# Antibody mutations at the surface of an acylphosphatase

The target is an acylphosphatase from Bacillaceae, a small enzyme that hydrolyses acyl phosphates. The site spans helices and neighbouring strands, where charged and polar side chains lie alongside hydrophobic ones.

Target sequence: MKTIHLIVHGHVQGVGFRYFAQTAALSEKVSGWVKNKEDGTVEAVAQGTENQLQSFVHTLRSGNRYARVEEIKVREADQNQAYADFKIIR

Starting antibody Fv: VH: QVQLVQSGAEVKKPGASVKVSCKASGYTFTHASMNWVRQAPGQGLEWMGDIFTGNGKTQYDKKFQGRVTMTRDTSISTAYMELSRLRSDDTAVYYCARQPTSIYTINYMDVWGQGTTVTVSS VL: DIQMTQSPSFLSASVGDRVTITCRASQGINKKLAWYQQKPEKAPKRLIYAASTLQSGVPSRFSGSGSGTEFTLTISSLQPEDFATYYCQQYLNRPYTFGQGTKLEIK

Structure prediction before any mutation:
Amino acid sequence: MKTIHLIVHGHVQGVGFRYFAQTAALSEKVSGWVKNKEDGTVEAVAQGTENQLQSFVHTLRSGNRYARVEEIKVREADQNQAYADFKIIR
Amino acid sequence: QVQLVQSGAEVKKPGASVKVSCKASGYTFTHASMNWVRQAPGQGLEWMGDIFTGNGKTQYDKKFQGRVTMTRDTSISTAYMELSRLRSDDTAVYYCARQPTSIYTINYMDVWGQGTTVTVSS
Amino acid sequence: DIQMTQSPSFLSASVGDRVTITCRASQGINKKLAWYQQKPEKAPKRLIYAASTLQSGVPSRFSGSGSGTEFTLTISSLQPEDFATYYCQQYLNRPYTFGQGTKLEIK
């Protein structure tokens, strides 16, 4: 069980990307959250096994029909909290 | 030492199918994408598609959509590319190439198989 | 789709020459560009990734530069084993795309 923090760069706001990320998280059994930031990036926290997180990040890097992901900056985050679901935060 | 070993050369007639295998060793098979790239005689490199071997998800170049199927068998660390309804212009060397998947970074195709020659003659 | 255009397509040079090959992307790819060397009847061999980072074991006479849409591969003093075909490739977005290649021949 591992927790990661992500900052997604590119054309990723206003294109359904947070919903895409939530759908990907459900499919990969990853918990956490996703939100838009004021600087145009998308921020997420994701929690799961290493294999689940690799699949989740791989899916996000592929983007959806309308989003173009240029880079995802990922770091390991402290394991201070367990997440039960994957939420979109406004 | 990472190795990709491909199946042997194939000669096919137009309309047939070919399935090329790529057996991986020396790394965690499910932590990379396997790319398939072909090269017609005297021509450049052409990306066909990839499969993420961790979950089996594929992406294909539009040129091959509907004719190509990429699969993998994680129990024997082997990826497969099948191309159907072969034409003479499918004559090429077909390569598998590993692209390590990292949680932290996008990687390039770092290790290539030796290539599989497929000849389609009418 | 991101198109990659290499120039020149063909280059004739002598041992000891400085050689530059260019690659242009149809849209920005940051530094997600690799260079490959291919000798006849062999698989491509990686030289450079992230536009400018040499792969381990690649001689220091090879260098890469660029970001965004314009990239170069330079060989500072050409050696006999460097005569090959060179390809650039973007790996930012699928479909991944290659330049058409630059064939480097001995003069």

All structures and binding effects described here are predictions, and none has been measured. Numbering runs sequentially along each chain, without a standard antibody scheme. Each mutant is compared with the reference, meaning the best design so far, beginning with the starting Fv.

## Heavy-chain Asn55Leu and light-chain Arg94Thr

Do heavy-chain Asn55Leu and light-chain Arg94Thr together leave binding intact? Yes, predicted binding is essentially untouched, and the reference stays as it is.

In CDR-H2, Asn55 hydrogen-bonds to target Glu28, whereas leucine rests against target Asn51. In CDR-L3, Arg94 only grazes target His58 and Ser62, while threonine hydrogen-bonds to that serine. The heavy chain also gains hydrogen bonds to target His58 and Gln54. New bonds need not bring a net gain, though the pairing could hide opposing effects.

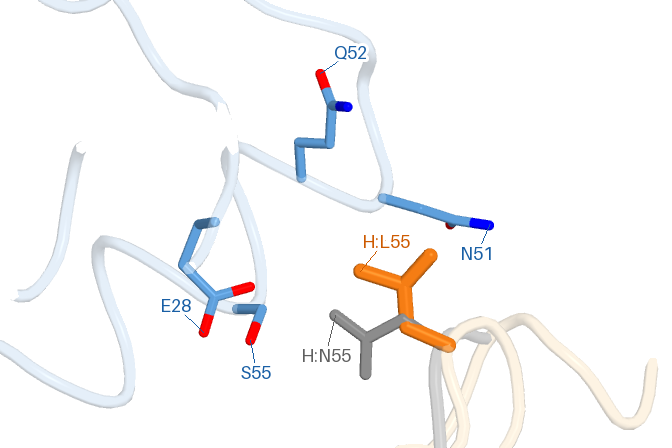
Heavy-chain Asn55Leu near target Glu28 and Asn51, with the old binder laid onto the new pose, the old side chain gray, the new one orange and target residues blue. Dashes in these pictures mark polar contacts in a single prediction; the text goes by what most predictions agree on, which may be fewer bonds.

## Heavy-chain Tyr104Arg

Which better describes the heavy-chain Tyr104Arg mutant: a stronger binder than the reference, or a weaker one? A weaker one, by prediction, so it is set aside.

Tyr104 in CDR-H3 lies against target strand residues Val74 and Arg75. The arginine mutant cannot be placed reliably, so its contacts are unknown. Losing the ring and bringing a positive charge near target Arg75 are both plausible costs.

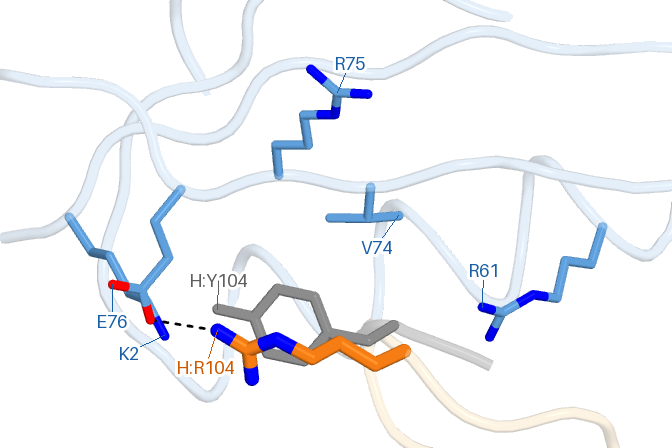
Heavy-chain Tyr104Arg beside target Val74, Arg75 and Glu76.

## Light-chain Gln27Glu

Does light-chain Gln27Glu improve binding to the target? No, it is predicted to be roughly neutral and is not kept.

Gln27 in CDR-L1 brushes target Arg68, and glutamate turns this into a salt bridge. The attraction may only just repay the cost of drawing both charges away from water.

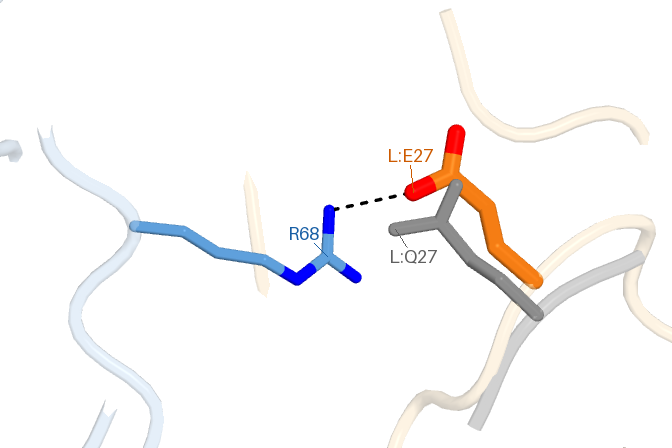
Light-chain Gln27Glu beside target Arg68.

## Heavy-chain Phe52Glu

Does heavy-chain Phe52Glu leave binding intact? No, it severely impairs predicted binding, and phenylalanine stays.

Phe52 in CDR-H2 sits against target helix residues Ser55 and His58. No dependable pose emerges with glutamate. A flexible, charged side chain probably makes a poor substitute for a broad nonpolar ring on this surface.

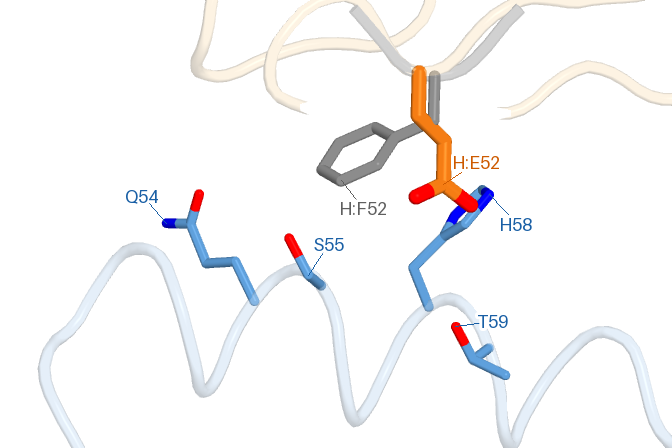
Heavy-chain Phe52Glu, laid onto the earlier design's pose, near target Ser55 and His58.

## Heavy-chain Gly54Leu

Is the heavy-chain Gly54Leu mutant a stronger binder than the reference, or a weaker one? It is predicted to be stronger and becomes the new reference.

Gly54 in CDR-H2 makes no lasting contact, but leucine reaches target Asn51. Elsewhere, light-chain Asn93 meets target Arg68, and heavy-chain Asn55 loses its hydrogen bond to target Glu28. The benefit likely comes from covering surface that glycine cannot reach, since even a polar residue offers something to lean on.

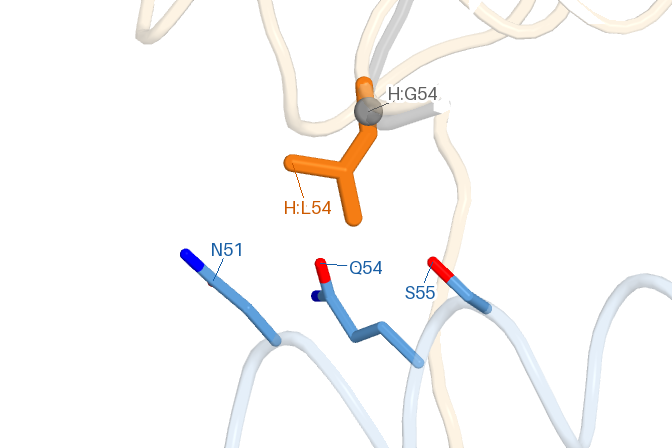
Heavy-chain Gly54Leu with target Asn51, Gln54 and Ser55.

## Light-chain Arg94Gly

Does light-chain Arg94Gly improve binding? No, the computed effect is roughly neutral, so arginine remains.

Glycine gives up the faint CDR-L3 contact with target His58 and Ser62. Heavy-chain Gln59 loses its hydrogen bond to target Ser62, while light-chain Asn93 trades target Arg68 for a bond to the backbone of target Arg61. Light-chain Gln27 takes up contact with target Arg68. These exchanges appear to balance.

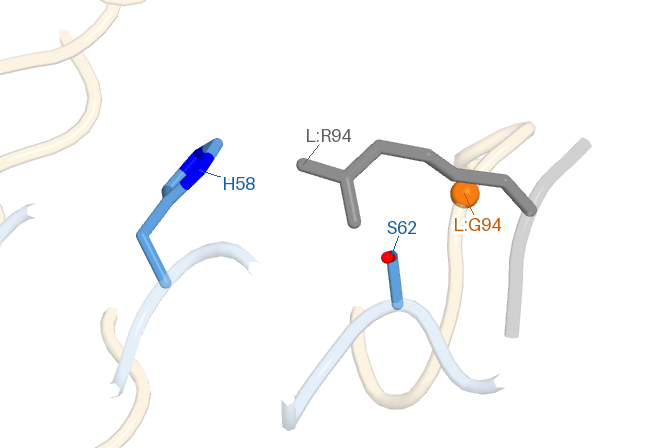
Light-chain Arg94Gly near target His58 and Ser62.

## Heavy-chain Ile103Thr

Does heavy-chain Ile103Thr leave binding intact? No, predicted binding is far weaker, and the mutation is dropped.

Ile103 in CDR-H3 nestles against target Leu53 and Gln54, with a backbone hydrogen bond to target Arg61. The threonine mutant's placement is uncertain. Threonine branches like isoleucine but is smaller and polar, which suggests that hydrophobic bulk matters here.

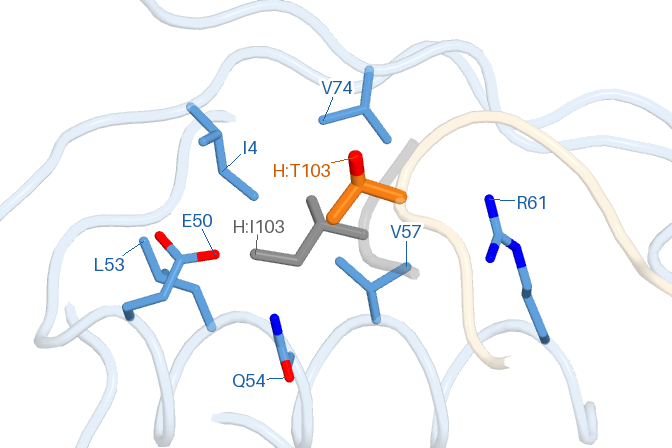
Heavy-chain Ile103Thr among target Ile4, Leu53, Gln54, Val57 and Arg61.

## Heavy-chain Tyr104Leu

Which describes the heavy-chain Tyr104Leu mutant: stronger than the reference, or weaker? Weaker, as modelled, so tyrosine is retained.

Tyrosine covers target Val74 and Arg75, while leucine holds only the valine. Light-chain Asn93 also parts from target Arg68. Since both arginine and leucine fall short, this CDR-H3 position seems to need the breadth of a ring more than length or hydrophobicity alone.

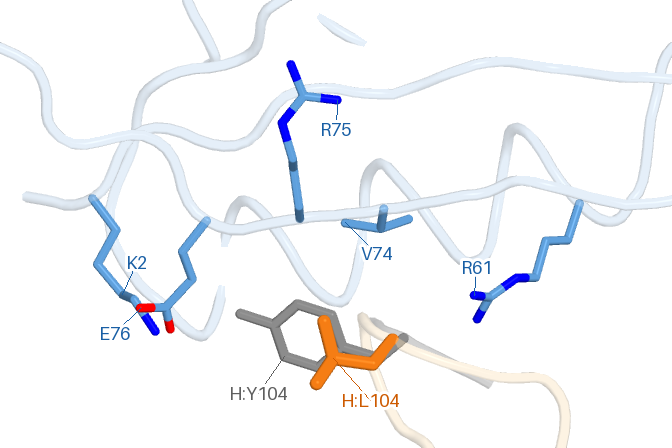
Heavy-chain Tyr104Leu beside target Val74, Arg75 and Glu76.

## Heavy-chain Ile103Glu

Does heavy-chain Ile103Glu improve binding? No, it makes predicted binding much worse, and isoleucine stays.

Where isoleucine fits against target Leu53 and Gln54, glutamate yields no trustworthy structure. Burying a charge among the target's nonpolar side chains would be costly. Together with threonine, this points to a hydrophobic requirement at this CDR-H3 position.

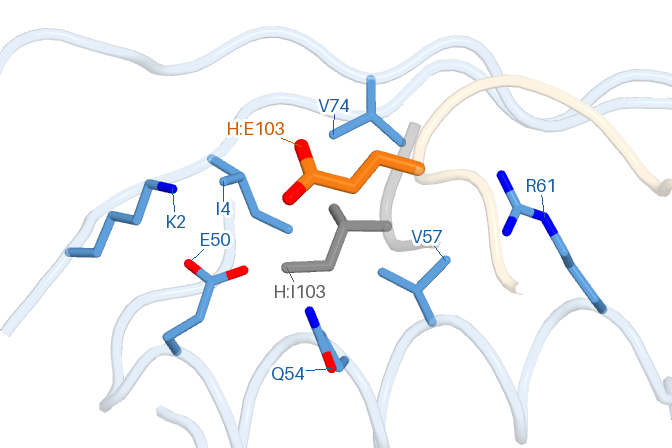
Heavy-chain Ile103Glu among target Ile4, Gln54, Val57 and Val74.

## Light-chain Gly28Trp

Does light-chain Gly28Trp leave binding intact? Yes, computed binding is essentially unchanged, and the reference stands.

Gly28 in CDR-L1 scarcely reaches target Arg68, whereas tryptophan leans on target Glu70. Heavy-chain Phe52 adds contact with target Gln54, and light-chain Asn93 leaves target Arg68. A large ring may gain little on such a charged patch.

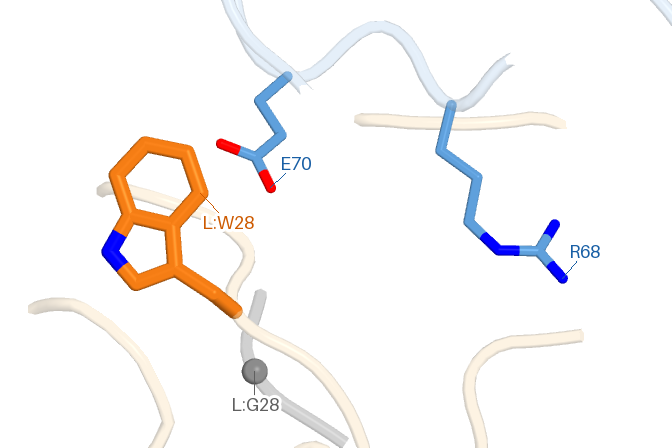
Light-chain Gly28Trp near target Arg68 and Glu70.

## Heavy-chain Lys57Asn

Is the heavy-chain Lys57Asn mutant a stronger binder or a weaker one? Neither; it is predicted to bind equivalently and is not carried forward.

In the reference, Lys57 in CDR-H2 forms a salt bridge with target Glu28. The shorter, neutral asparagine has no persistent partner, and the contact between light-chain Asn93 and target Arg68 also goes. This salt bridge apparently contributes little overall.

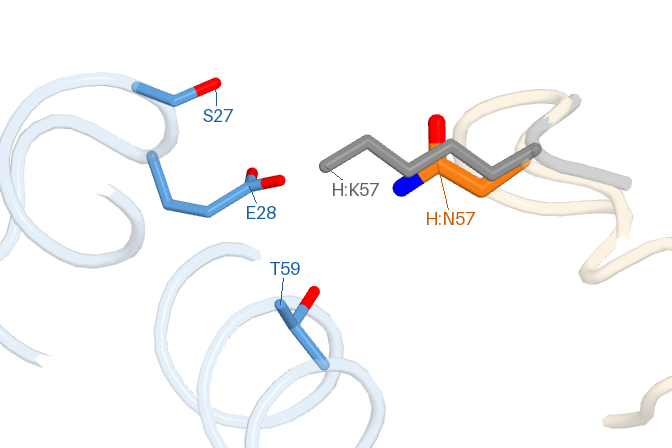
Heavy-chain Lys57Asn with target Ser27, Glu28 and Thr59.

## Heavy-chain Ile106Gln

Does heavy-chain Ile106Gln improve binding? Yes, predicted binding improves, and the mutation joins Gly54Leu in the reference.

Both side chains at this CDR-H3 position lie against target Arg61, so the contacts do not explain the gain. Possibly an amide suits the charged neighbourhood of target Arg61, Glu70 and Glu71 better than a hydrocarbon does.

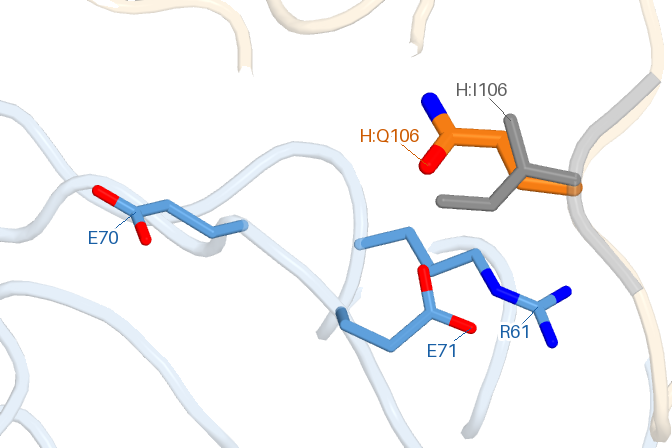
Heavy-chain Ile106Gln near target Arg61, Glu70 and Glu71.

## Heavy-chain His31Lys and Thr101Phe

Do heavy-chain His31Lys and Thr101Phe together leave binding intact? Yes, and they are predicted to improve it greatly. Both enter the reference.

His31 in CDR-H1 only skims target Asn51 and Gln54, while lysine forms a salt bridge with target Glu50. In CDR-H3, Thr101 hydrogen-bonds to target Gln54, while phenylalanine spreads across target Gln54, Val57 and His58.

Neighbours adjust too. Heavy-chain Ile103 shifts from target Leu53 to Val57, and new hydrogen bonds link heavy-chain Asn55 to target Ser55 and light-chain Asn93 to the backbone of target Val69. Heavy-chain Phe52 leaves target Ser55, and heavy-chain Thr105 loses its backbone bond to target Arg61. Charge pairing and wider coverage of the helix could both help, but neither mutation is tested alone.

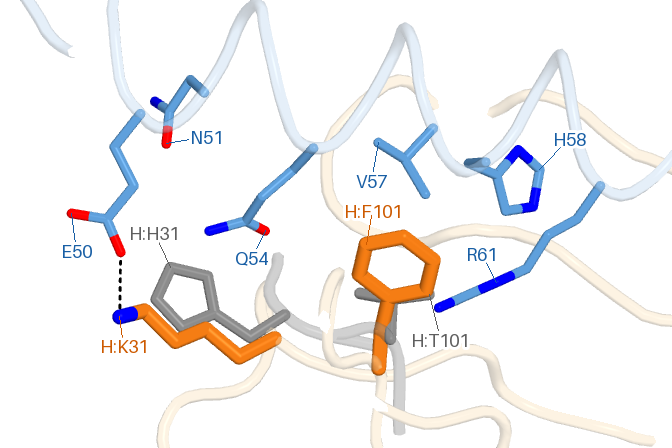
Heavy-chain His31Lys and Thr101Phe with target Glu50, Gln54, Val57 and His58.

## Heavy-chain Asn55Gln and light-chain Gly28Trp

Do heavy-chain Asn55Gln and light-chain Gly28Trp make a stronger binder than the reference, or a weaker one? A weaker one is predicted, and neither is kept.

Asn55 hydrogen-bonds to target Ser55. The longer glutamine rests against that serine and bonds to target Glu28 instead. Tryptophan again meets target Glu70, where glycine has no stable contact. Its earlier neutrality casts suspicion on glutamine, but that comparison uses a different reference, so the cause remains open.

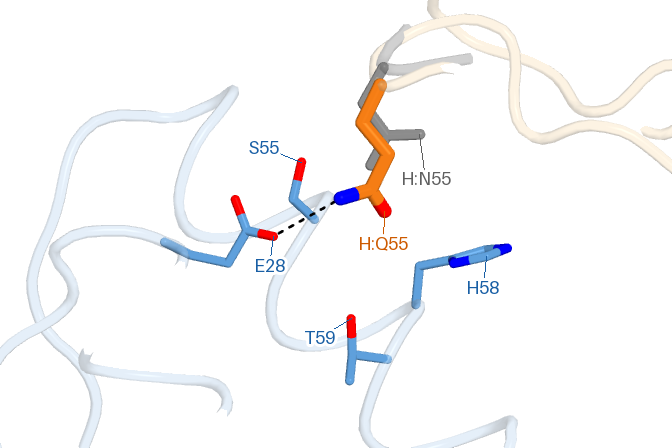
Heavy-chain Asn55Gln near target Glu28 and Ser55.

## Heavy-chain Phe52His

Does heavy-chain Phe52His improve binding? No, it makes modelled binding far worse, so phenylalanine stays.

Phenylalanine presses against target His58, whereas histidine contacts and hydrogen-bonds to target Ser55. Along CDR-H2, heavy-chain Leu54, Asn55 and Gln59 lose their respective contacts with target Asn51, Ser55 and Ser62. Contacts gained with target Glu28, Leu53 and Arg61 do not compensate. Alongside glutamate, histidine suggests that this position needs a nonpolar surface, and that a polar ring is not enough.

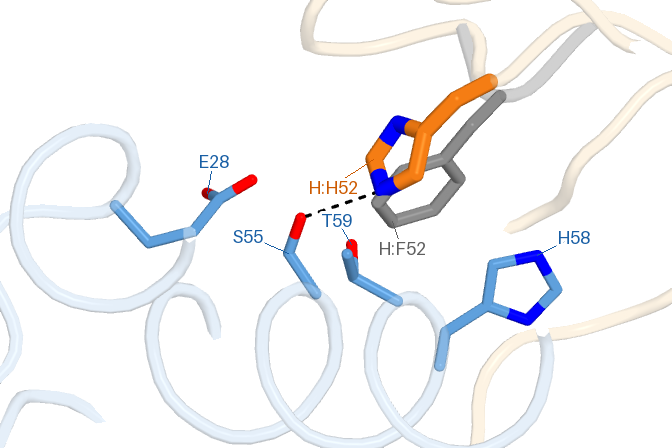
Heavy-chain Phe52His near target Ser55 and His58, with the old binder laid onto the new pose.

## The resulting design and what the target wants

The best design in the series carries heavy-chain His31Lys, Gly54Leu, Thr101Phe and Ile106Gln, with the light chain unchanged. It is predicted to bind far better than the start, and its interface is modelled with confidence.

Final sequence: VH: QVQLVQSGAEVKKPGASVKVSCKASGYTFTKASMNWVRQAPGQGLEWMGDIFTLNGKTQYDKKFQGRVTMTRDTSISTAYMELSRLRSDDTAVYYCARQPFSIYTQNYMDVWGQGTTVTVSS VL: DIQMTQSPSFLSASVGDRVTITCRASQGINKKLAWYQQKPEKAPKRLIYAASTLQSGVPSRFSGSGSGTEFTLTISSLQPEDFATYYCQQYLNRPYTFGQGTKLEIK

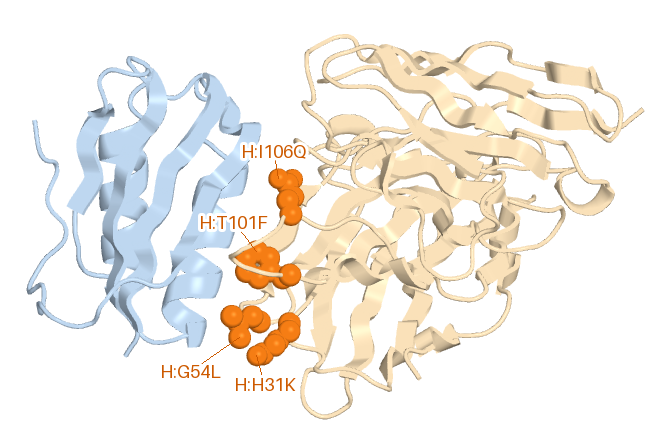
The whole final complex, with the target pale blue, the binder pale orange and side chains that differ from the start as orange spheres.

The predictions favor an interface carried by nonpolar and aromatic side chains of the heavy chain. Position 52 suits phenylalanine against target His58. Position 103 suits a hydrophobic side chain among target Ile4, Gln54, Val57 and Val74, with backbone hydrogen bonds from heavy-chain Ser102 and Ile103 to target Arg61. Heavy-chain position 104 suits tyrosine, which finally covers target Val74 and hydrogen-bonds to target Glu76.

Around this core, the predictions favor heavy-chain Leu54 against target Asn51 and a polar glutamine at heavy-chain position 106. They also favor heavy-chain Lys31 and Phe101 as a pair, one opposite target Glu50 and the other across the helix.

They argue against polar or charged replacements at heavy-chain positions 52 and 103, against giving up the ring at 104, and against combining heavy-chain Gln55 with light-chain Trp28. Little predicted gain comes from salt bridges to target Glu28 or Arg68, or from the light-chain mutations tried at positions 27, 28 and 94.